The starting design was a 90-residue helical minibinder that lay with its second, third and fourth helices against the target, a Nudix hydrolase domain-containing protein from Rhodospirillaceae. All structures and binding effects described here were computed, not measured.

Target sequence: MFEKNKALLQVAAIPFKYENDCLKILLLTTRKKRKWIVPKGWPVDGLSFNESAKKEAMEEAGVSGSISKAPIGDFIHNKTISRGQKTPCKVITYSLLVTDQLLDWDERKERSRRWCSISEAAERVSNQGLSKMLRIISDDPSILSRLTEK

Starting binder sequence: MSIDELLEEMFKKLEEILKKAKTPEELIDEMIDTIIHYFVQGPREFYEKFKKFGKKKIDEKEKLDDSKDPLDKVYIIVLKQFIKNVLNDR

In silico complex, binder last:
């Protein structure tokens, strides 16, 4: 079911870093409507969910680092399918401690990226479930780091 | 509360979700939310013990289940997919 019906399940990464002792997360825009989101995509056959999310972060936002071993949250994204119909898709979300950021990456010309405080990010994203997750993380920022590989 | 007690508590909630669910989508959604809540709120090593404990629960359920209820199959699939993804080596 998970593997055969990819419309029900996606993965995401919340890229984060410490800048001057301040925690920042990376947002990027969607291609068409330019709305703020995090790197997100379908699970890749042959990869674990966290490695799939890490791959999306590199392709969409040009960042790499240490991905968390377990999910840090989930949210619903209503994906538009044919004829304008929408179906809910569960997005299993991991954290990515960024150690490298590229200036030139696969989707650079199609997307903007922005490092934000957690609270700013929660206000900027259009998805209500993602906003709620970010507010929970803002209340307990250790959620981002405690499940990353040491 | 110990990790073993948290695991027992979580699986009790998962069984309640299975009993109340009316559709596969409802079951999948509620199970994922519940499991991730425990990963986030629990001790750092919760996910490691989840693998072994979850395999035991899968074995028990497959042993007793004759596959008449489609939701029981979905329940097992969700557990297997979580274990597979947490193990990262499959």
């Amino acid at each position: 079911m998970f593997e055969k019906n990819k419309a029900l399940l996606q993965v995401a990464a919340i890229p984060f870093k410490y800048e001057n002792d301040c925690l920042k997360i990376l947002l990027l825009t969607t291609r068409k409507k330019r709305k703020w989101i995090v790197p997100k995509g379908w699970p890749v056959d042959g990869l674990s969910f966290n490695e799939s999310a890490k791959k999306e972060a590199m392709e969409e936002a040009g960042v790499s680092g240490s991905i968390s071993k377990a999910p840090i949250g989930d949210f619903i994204h209503n994906k538009t399918i044919s004829r304008g119909q929408k179906t809910p898709c569960k997005v299993i979300t991991y954290s990515l401690l960024v150690t490298d950021q590229l200036l030139d990456w696969d989707e650079r010309k199609e997307r903007s990226r922005r490092w934000c405080s957690i609270s700013e990010a929660a206000e900027r994203v259009s998805n209500q479930g993602l906003s709620k997750m970010l507010r929970i993380i803002s209340d307990d920022p250790s959620i981002l780091s405690r499940l990353t590989e040491k | 509360m110990s990790i073993d007690e948290l695991l027992e508590e979580m699986f009790k909630k998962l069984e309640e979700i299975l009993k109340k669910a009316k559709t596969p989508e409802e079951l999948i959604d509620e199970m994922i939310d519940t499991i991730i809540h425990y990963f986030v709120q629990g001790p750092r090593e919760f996910y490691e013990k989840f693998k072994k404990f979850g395999k035991k629960k899968i074995d028990e359920k497959e042993k007793l289940d004759d596959s008449k209820d489609p939701l029981d199959k979905v329940y097992i699939i969700v557990l297997k997919q979580f274990i597979k993804n947490v193990l990262n080596d499959r």

Helix 2 of the binder crossed the target's strands. Its Asp29 and Asp33 formed salt bridges with target Lys90, although Asp33 also sat near the like-charged target Asp74. Along the same helix, Ile32 leaned on Lys90, Ile36 covered Pro71, Gly73 and Asp74, and Val40 met Ile72 and Ile143. From helix 3, Arg44 hydrogen-bonded to the target backbone and Tyr47 lay against target Lys69, Ala70 and Leu147. Helix 4 reached target Phe2 and Phe49.

The first candidate, E25L + I32Y + R44W, ranked far worse than the start. It could not be placed confidently on the target. Tryptophan may have cost binder Arg44 its hydrogen bonds to the backbone of target Arg146 and Thr148, or tyrosine may have crowded target Lys90, but simultaneous substitutions cannot be judged separately.

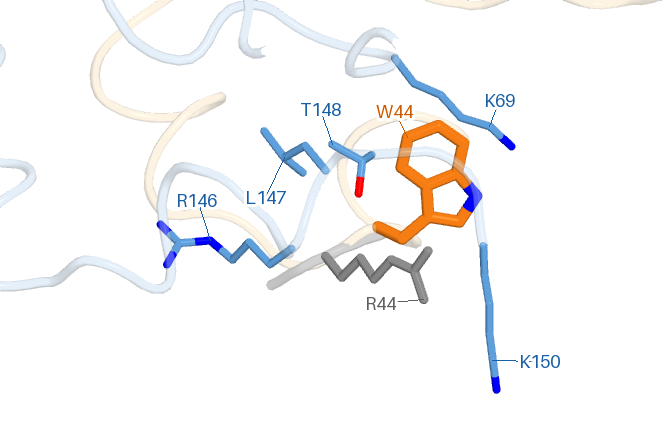
R44W overlaid on the earlier pose near target Arg146, Leu147 and Thr148, with the old side chain gray, the new one orange and target residues blue. Dashes in these pictures mark polar contacts in a single prediction; some don't hold up in repeat predictions, and the text doesn't count them.

I32Y + N85Y was predicted to weaken binding. Binder Ile32 had rested on target Lys90 and Asn85 on target Phe49. No reliable pose emerged, so it is only an inference that one or both rings were too bulky for these sites.

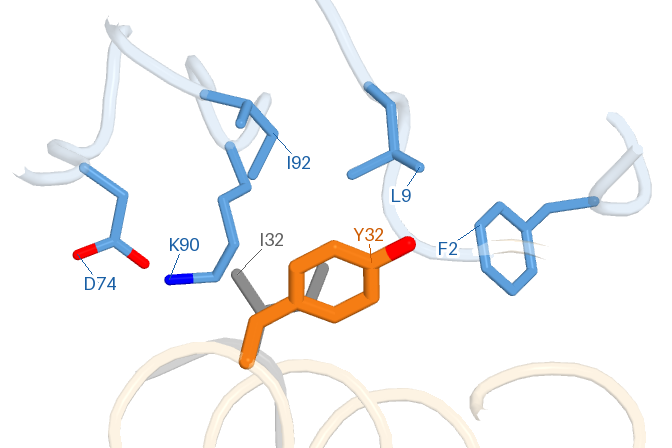
I32Y among target Phe2, Leu9, Lys90 and Ile92.

With I28D + D29V + I32M, affinity was expected to fall sharply, and the binder's placement became uncertain. Aspartate put a charge where binder Ile28 had touched target Phe2, usually a costly exchange beside an aromatic ring. The other substitutions altered two side chains that had met target Lys90.

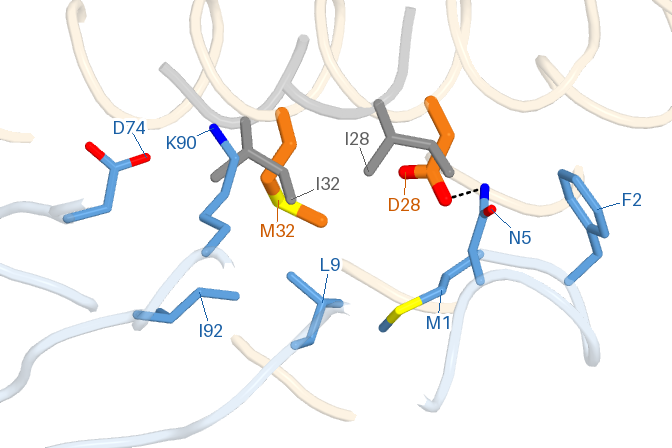
I32M and I28D near target Phe2, Asn5, Leu9 and Lys90.

I32A + Y47D ranked far below the start and gave no dependable model of the complex. Both substitutions removed nonpolar surface: alanine has little of isoleucine's reach toward target Lys90, and aspartate is a poor replacement for a ring spread over target Lys69, Ala70 and Leu147.

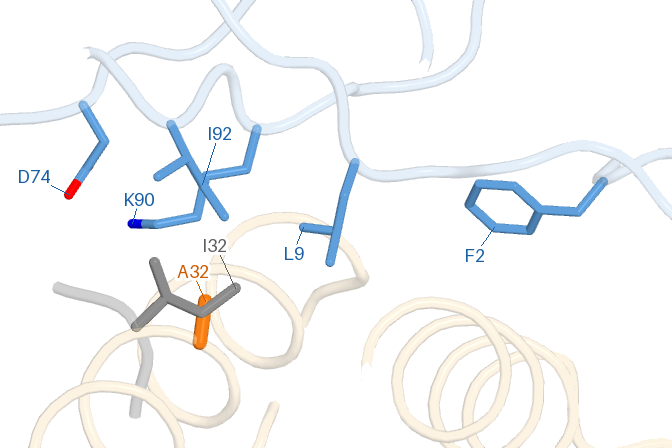
I32A facing target Leu9, Lys90 and Ile92.

The candidate V40T + R44E + Q81N was predicted to bind worse, with its pose unresolved. Threonine resembles valine in shape, but its hydroxyl may have been unwelcome beside target Ile72 and Ile143. The changes at binder positions 44 and 81 could also have contributed.

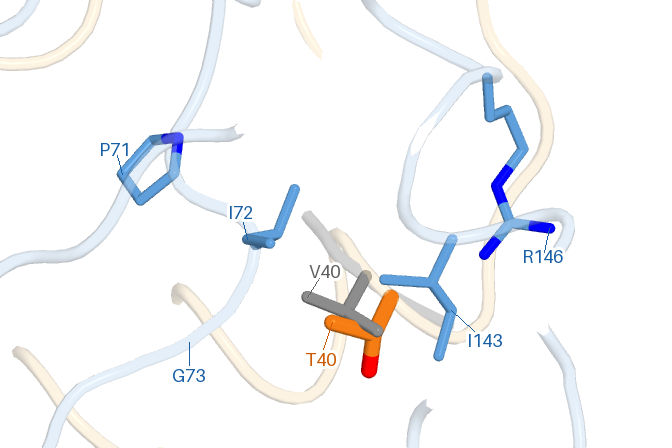
V40T beside target Ile72, Ile143 and Arg146.

D29N + Q81N ranked far better and became the best design so far, so both substitutions were carried forward. Binder Asn29 still lay against target Lys90, without the salt bridge, and the shorter Asn81 still reached target Phe2. Hydrogen bonds from binder Arg44 to target Thr148 and from binder Asn88 to target Ser48 disappeared. These contacts did not explain the gain, though they showed that this salt bridge was dispensable in the model.

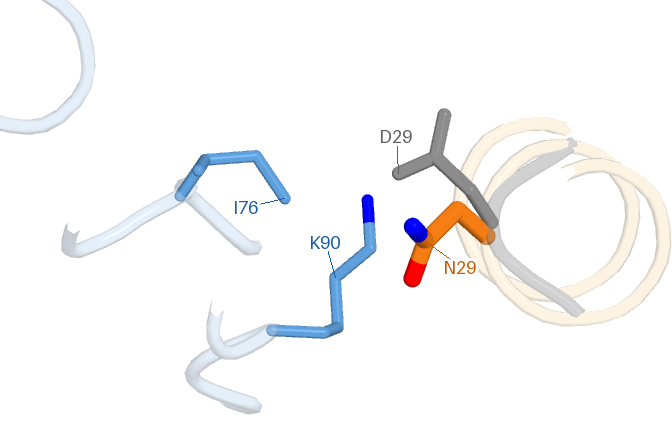
D29N next to target Ile76 and Lys90.

Adding I36T + N85D was expected to reduce affinity greatly. Binder Ile36 had covered target Pro71, Gly73 and Asp74, whereas threonine reached only Pro71. Binder Asp85 kept asparagine's packing and backbone hydrogen bond with target Phe49, and Ile28 gained a contact with target Asn5. The thinner packing at position 36 was the visible loss, though not a proven cause.

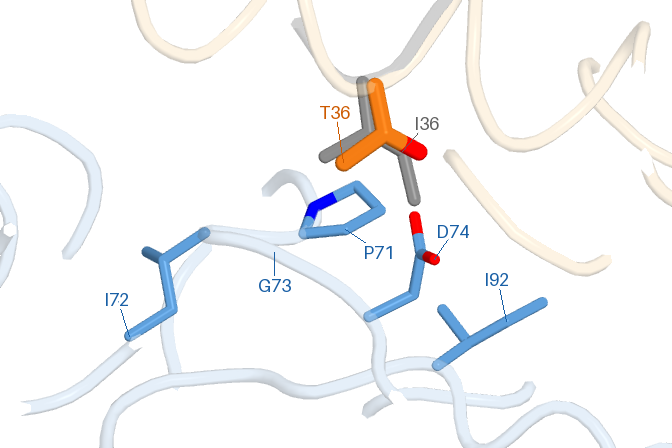
I36T over target Pro71, Gly73 and Asp74.

D33Y + R44Y ranked much worse than the best design so far, and no trustworthy pose was found. Binder Asp33 had paired with target Lys90, while Arg44 had hydrogen-bonded to the backbone of target Arg146 and Glu149. Large aromatic rings may have fitted poorly at one or both of these polar sites.

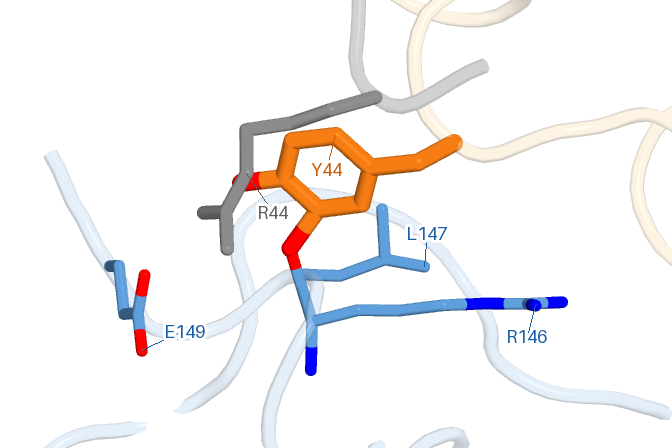
R44Y near target Arg146, Leu147 and Glu149.

F39L + V74K + N85D was predicted to strengthen binding, and all three substitutions were kept. Binder Leu39 only grazed target Pro71, where phenylalanine had covered both Ala70 and Pro71. Binder Lys74, like the valine before it, made no lasting target contact, and Asp85 held on to target Phe49 through packing and a backbone hydrogen bond. Binder Glu25 gained contact with target Leu8, but this hardly accounted for the improvement. N85D had now appeared in both a loss and a gain, a warning against judging a substitution by its companions.

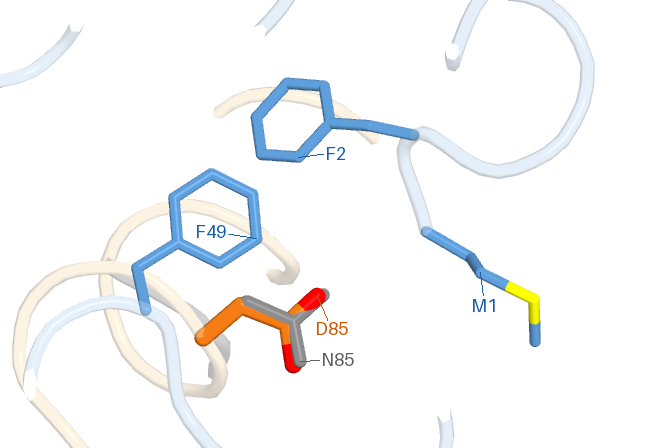
N85D with target Met1, Phe2 and Phe49.

V86M + L87M ranked worse than this new best. Binder Met86 retained valine's contacts with target Phe49, Ile92 and Tyr94 but lost Pro71, while Met87 merely brushed target Ala70, on which leucine had rested. Binder Phe82 picked up Pro71, yet Ile32 and Asn81 both lost target Phe2. The long, flexible methionines seemed to fit less snugly than the branched residues.

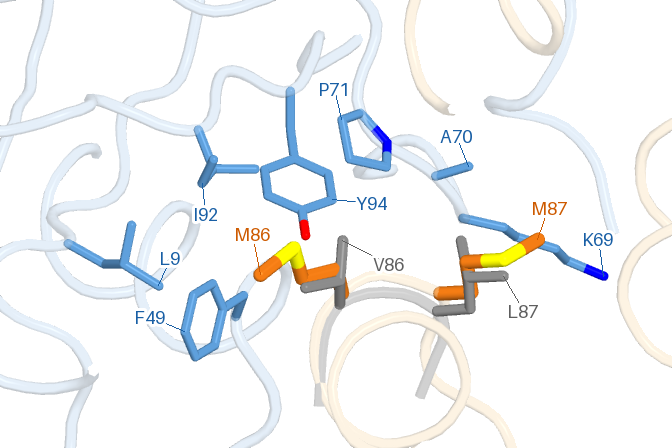
V86M and L87M around target Phe49, Ala70, Pro71 and Ile92.

For I28V + V40K, the prediction was much weaker binding, without a settled pose. Valine shortened the binder side chain that met target Phe2. Lysine brought length and charge to the nonpolar patch of target Ile72 and Ile143, close to the positive Arg146, and was plausibly the more disruptive change.

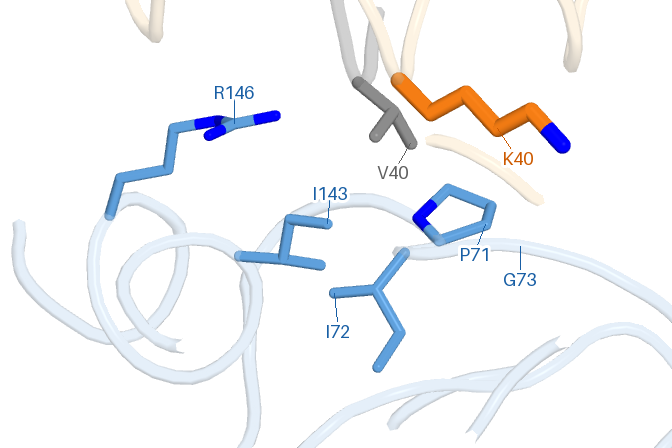
V40K near target Ile72, Ile143 and Arg146.

I32P + D33Q + K74A ranked far worse and left the complex poorly defined. In the best design so far, binder Ile32 touched target Phe2, Leu9, Lys90 and Ile92. Proline would give up much of that packing and, lacking a backbone amide hydrogen, could distort helix 2. Glutamine also removed the charge that had paired with Lys90, whereas binder position 74 had no regular contact to lose.

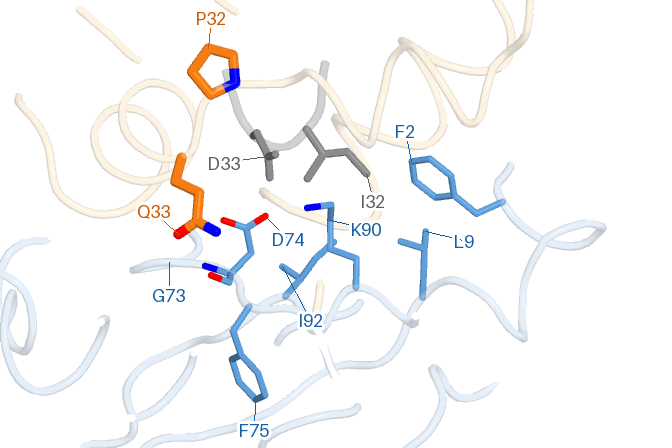
D33Q and I32P overlaid on the earlier pose, with target Phe2, Asp74, Lys90 and Ile92.

D85T + L87G was expected to reduce affinity severely. The model could not locate the binder with confidence. Glycine removed the side chain that had rested on target Ala70, and both glycine and threonine tend to be poor helix formers. A frayed end of helix 4 might have disturbed the backbone hydrogen bond to target Phe49.

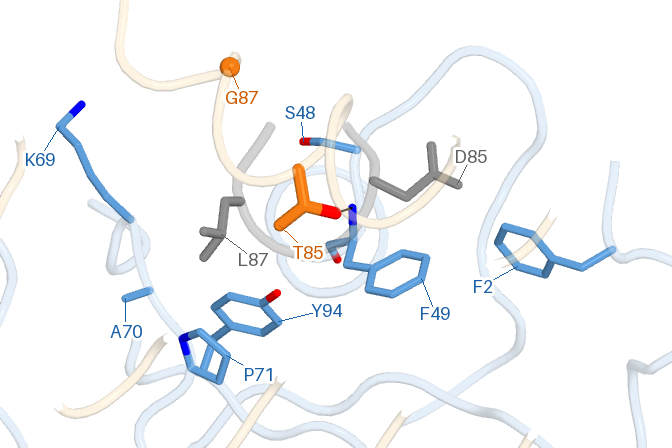
D85T and L87G beside target Phe49, Ala70 and Pro71.

Y47F + V78S + L87M was predicted to bind worse, and the pose shifted. Without its hydroxyl, binder residue 47 kept target Lys69 and Ala70 but lost Leu147, while Met87 made no stable contact. Binder Ser78 hydrogen-bonded to the backbone of target Asn5 and touched Leu8 and Leu9, where valine had only skimmed Phe2. Other contacts formed too, but binder Ile32 left target Phe2 and Leu9. The new interactions apparently did not repay those surrendered.

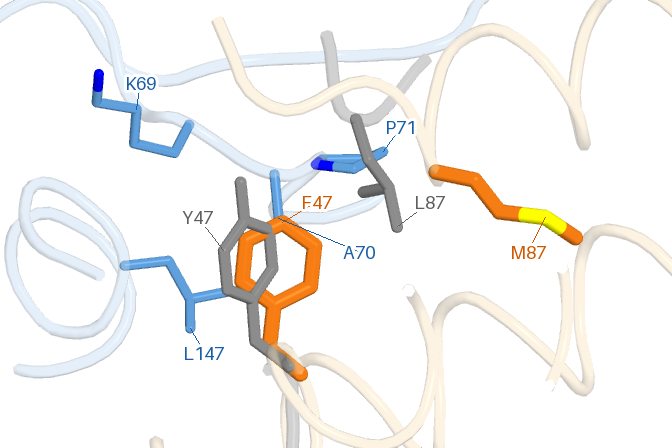
Y47F and L87M by target Lys69, Ala70, Pro71 and Leu147.

The pair V40K + I77L ranked far worse, with no credible placement. Binder Ile77 had scarcely reached target Met1, and leucine was a mild replacement. Lysine at binder position 40 had now accompanied two large losses with different partners, supporting the inference that target Ile72 and Ile143 favored a compact nonpolar neighbor.

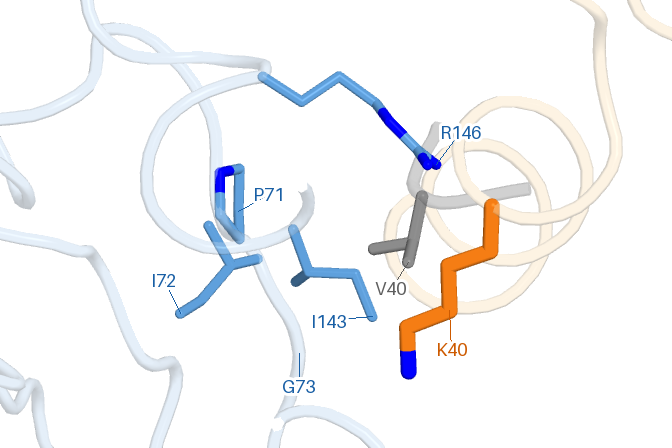
V40K with target Pro71, Ile72, Gly73, Ile143 and Arg146.

N29Y + I36Y + R44E was predicted to weaken binding greatly, and its pose was unreliable. Binder Ile36 had fitted against target Pro71, Gly73, Asp74 and Ile92, where the close approach to the strand may have left no room for tyrosine. The second ring, beside target Lys90, and the charge reversal at binder position 44 were other possible causes.

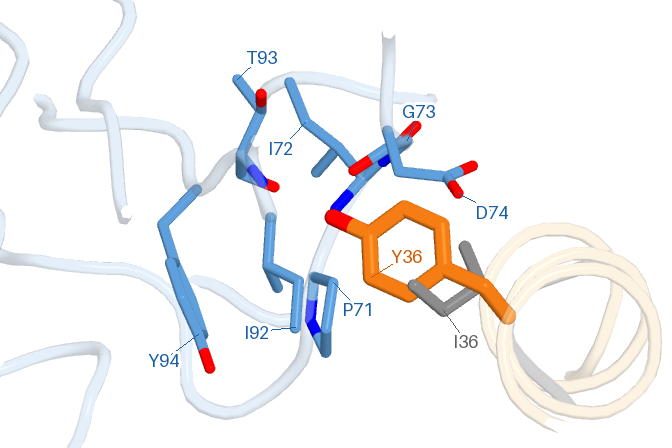
I36Y overlaid on the earlier pose, near target Pro71, Gly73, Asp74 and Ile92.

D33S + I36T + R44E was expected to enhance affinity, and the three substitutions were retained. Binder Ser33 hydrogen-bonded to both target Asp74 and Lys90, so a salt bridge burdened by a nearby like charge gave way to a neutral link with both partners. Binder Thr36 kept target Pro71 and Gly73, and Glu44 lay against target Leu147 in place of arginine's hydrogen bond to Arg146. Relief of charge repulsion was a plausible explanation, since I36T and R44E had each appeared in poorer candidates, but D33S was never tested alone.

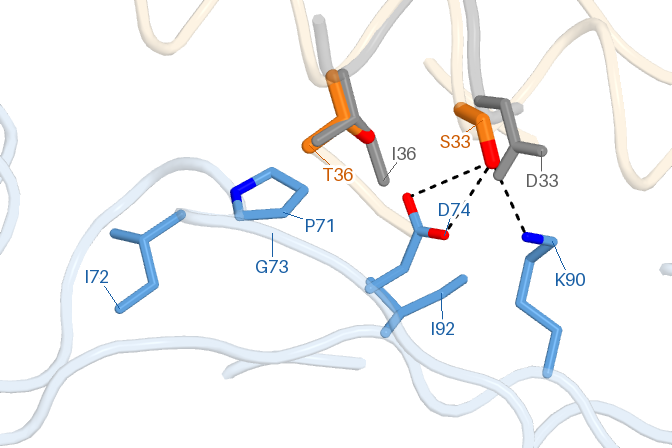
I36T and D33S facing target Pro71, Gly73, Asp74 and Lys90.

That candidate was the best overall and ranked far better than the start, with a confidently predicted interface. It carried D29N + D33S + I36T + F39L + R44E + V74K + Q81N + N85D.

Final binder sequence: MSIDELLEEMFKKLEEILKKAKTPEELINEMISTITHYLVQGPEEFYEKFKKFGKKKIDEKEKLDDSKDPLDKKYIIVLKNFIKDVLNDR

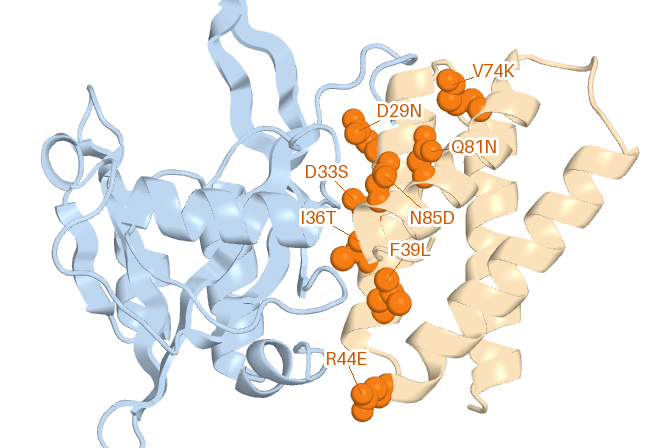
The final complex, with the target pale blue, the binder pale orange and side chains that differ from the start as orange spheres.

For this target, the predictions favored a binder anchored by branched nonpolar side chains: Ile32 against target Phe2, Leu9, Lys90 and Ile92; Val40 against Ile72 and Ile143; Val86 against Phe2, Phe49, Pro71 and Ile92; and Leu87 against Ala70. Binder Tyr47 added a broad ring over target Lys69, Ala70 and Leu147.

Around these anchors, the predictions favored small neutral polar residues, with binder Asn29 and Ser33 facing target Lys90, Ser33 also bonding to Asp74, and Asn81 meeting Met1 and Phe2. Binder Thr36, Glu44 and Asp85 were accepted in certain combinations, the last preserving the backbone hydrogen bond to target Phe49. Although substitutions were always tested in groups, the computed trends argued against new aromatic bulk at binder positions 32, 33, 36 and 44, polarity or charge at 40, trimming the anchors, and proline or glycine in the contacting helices.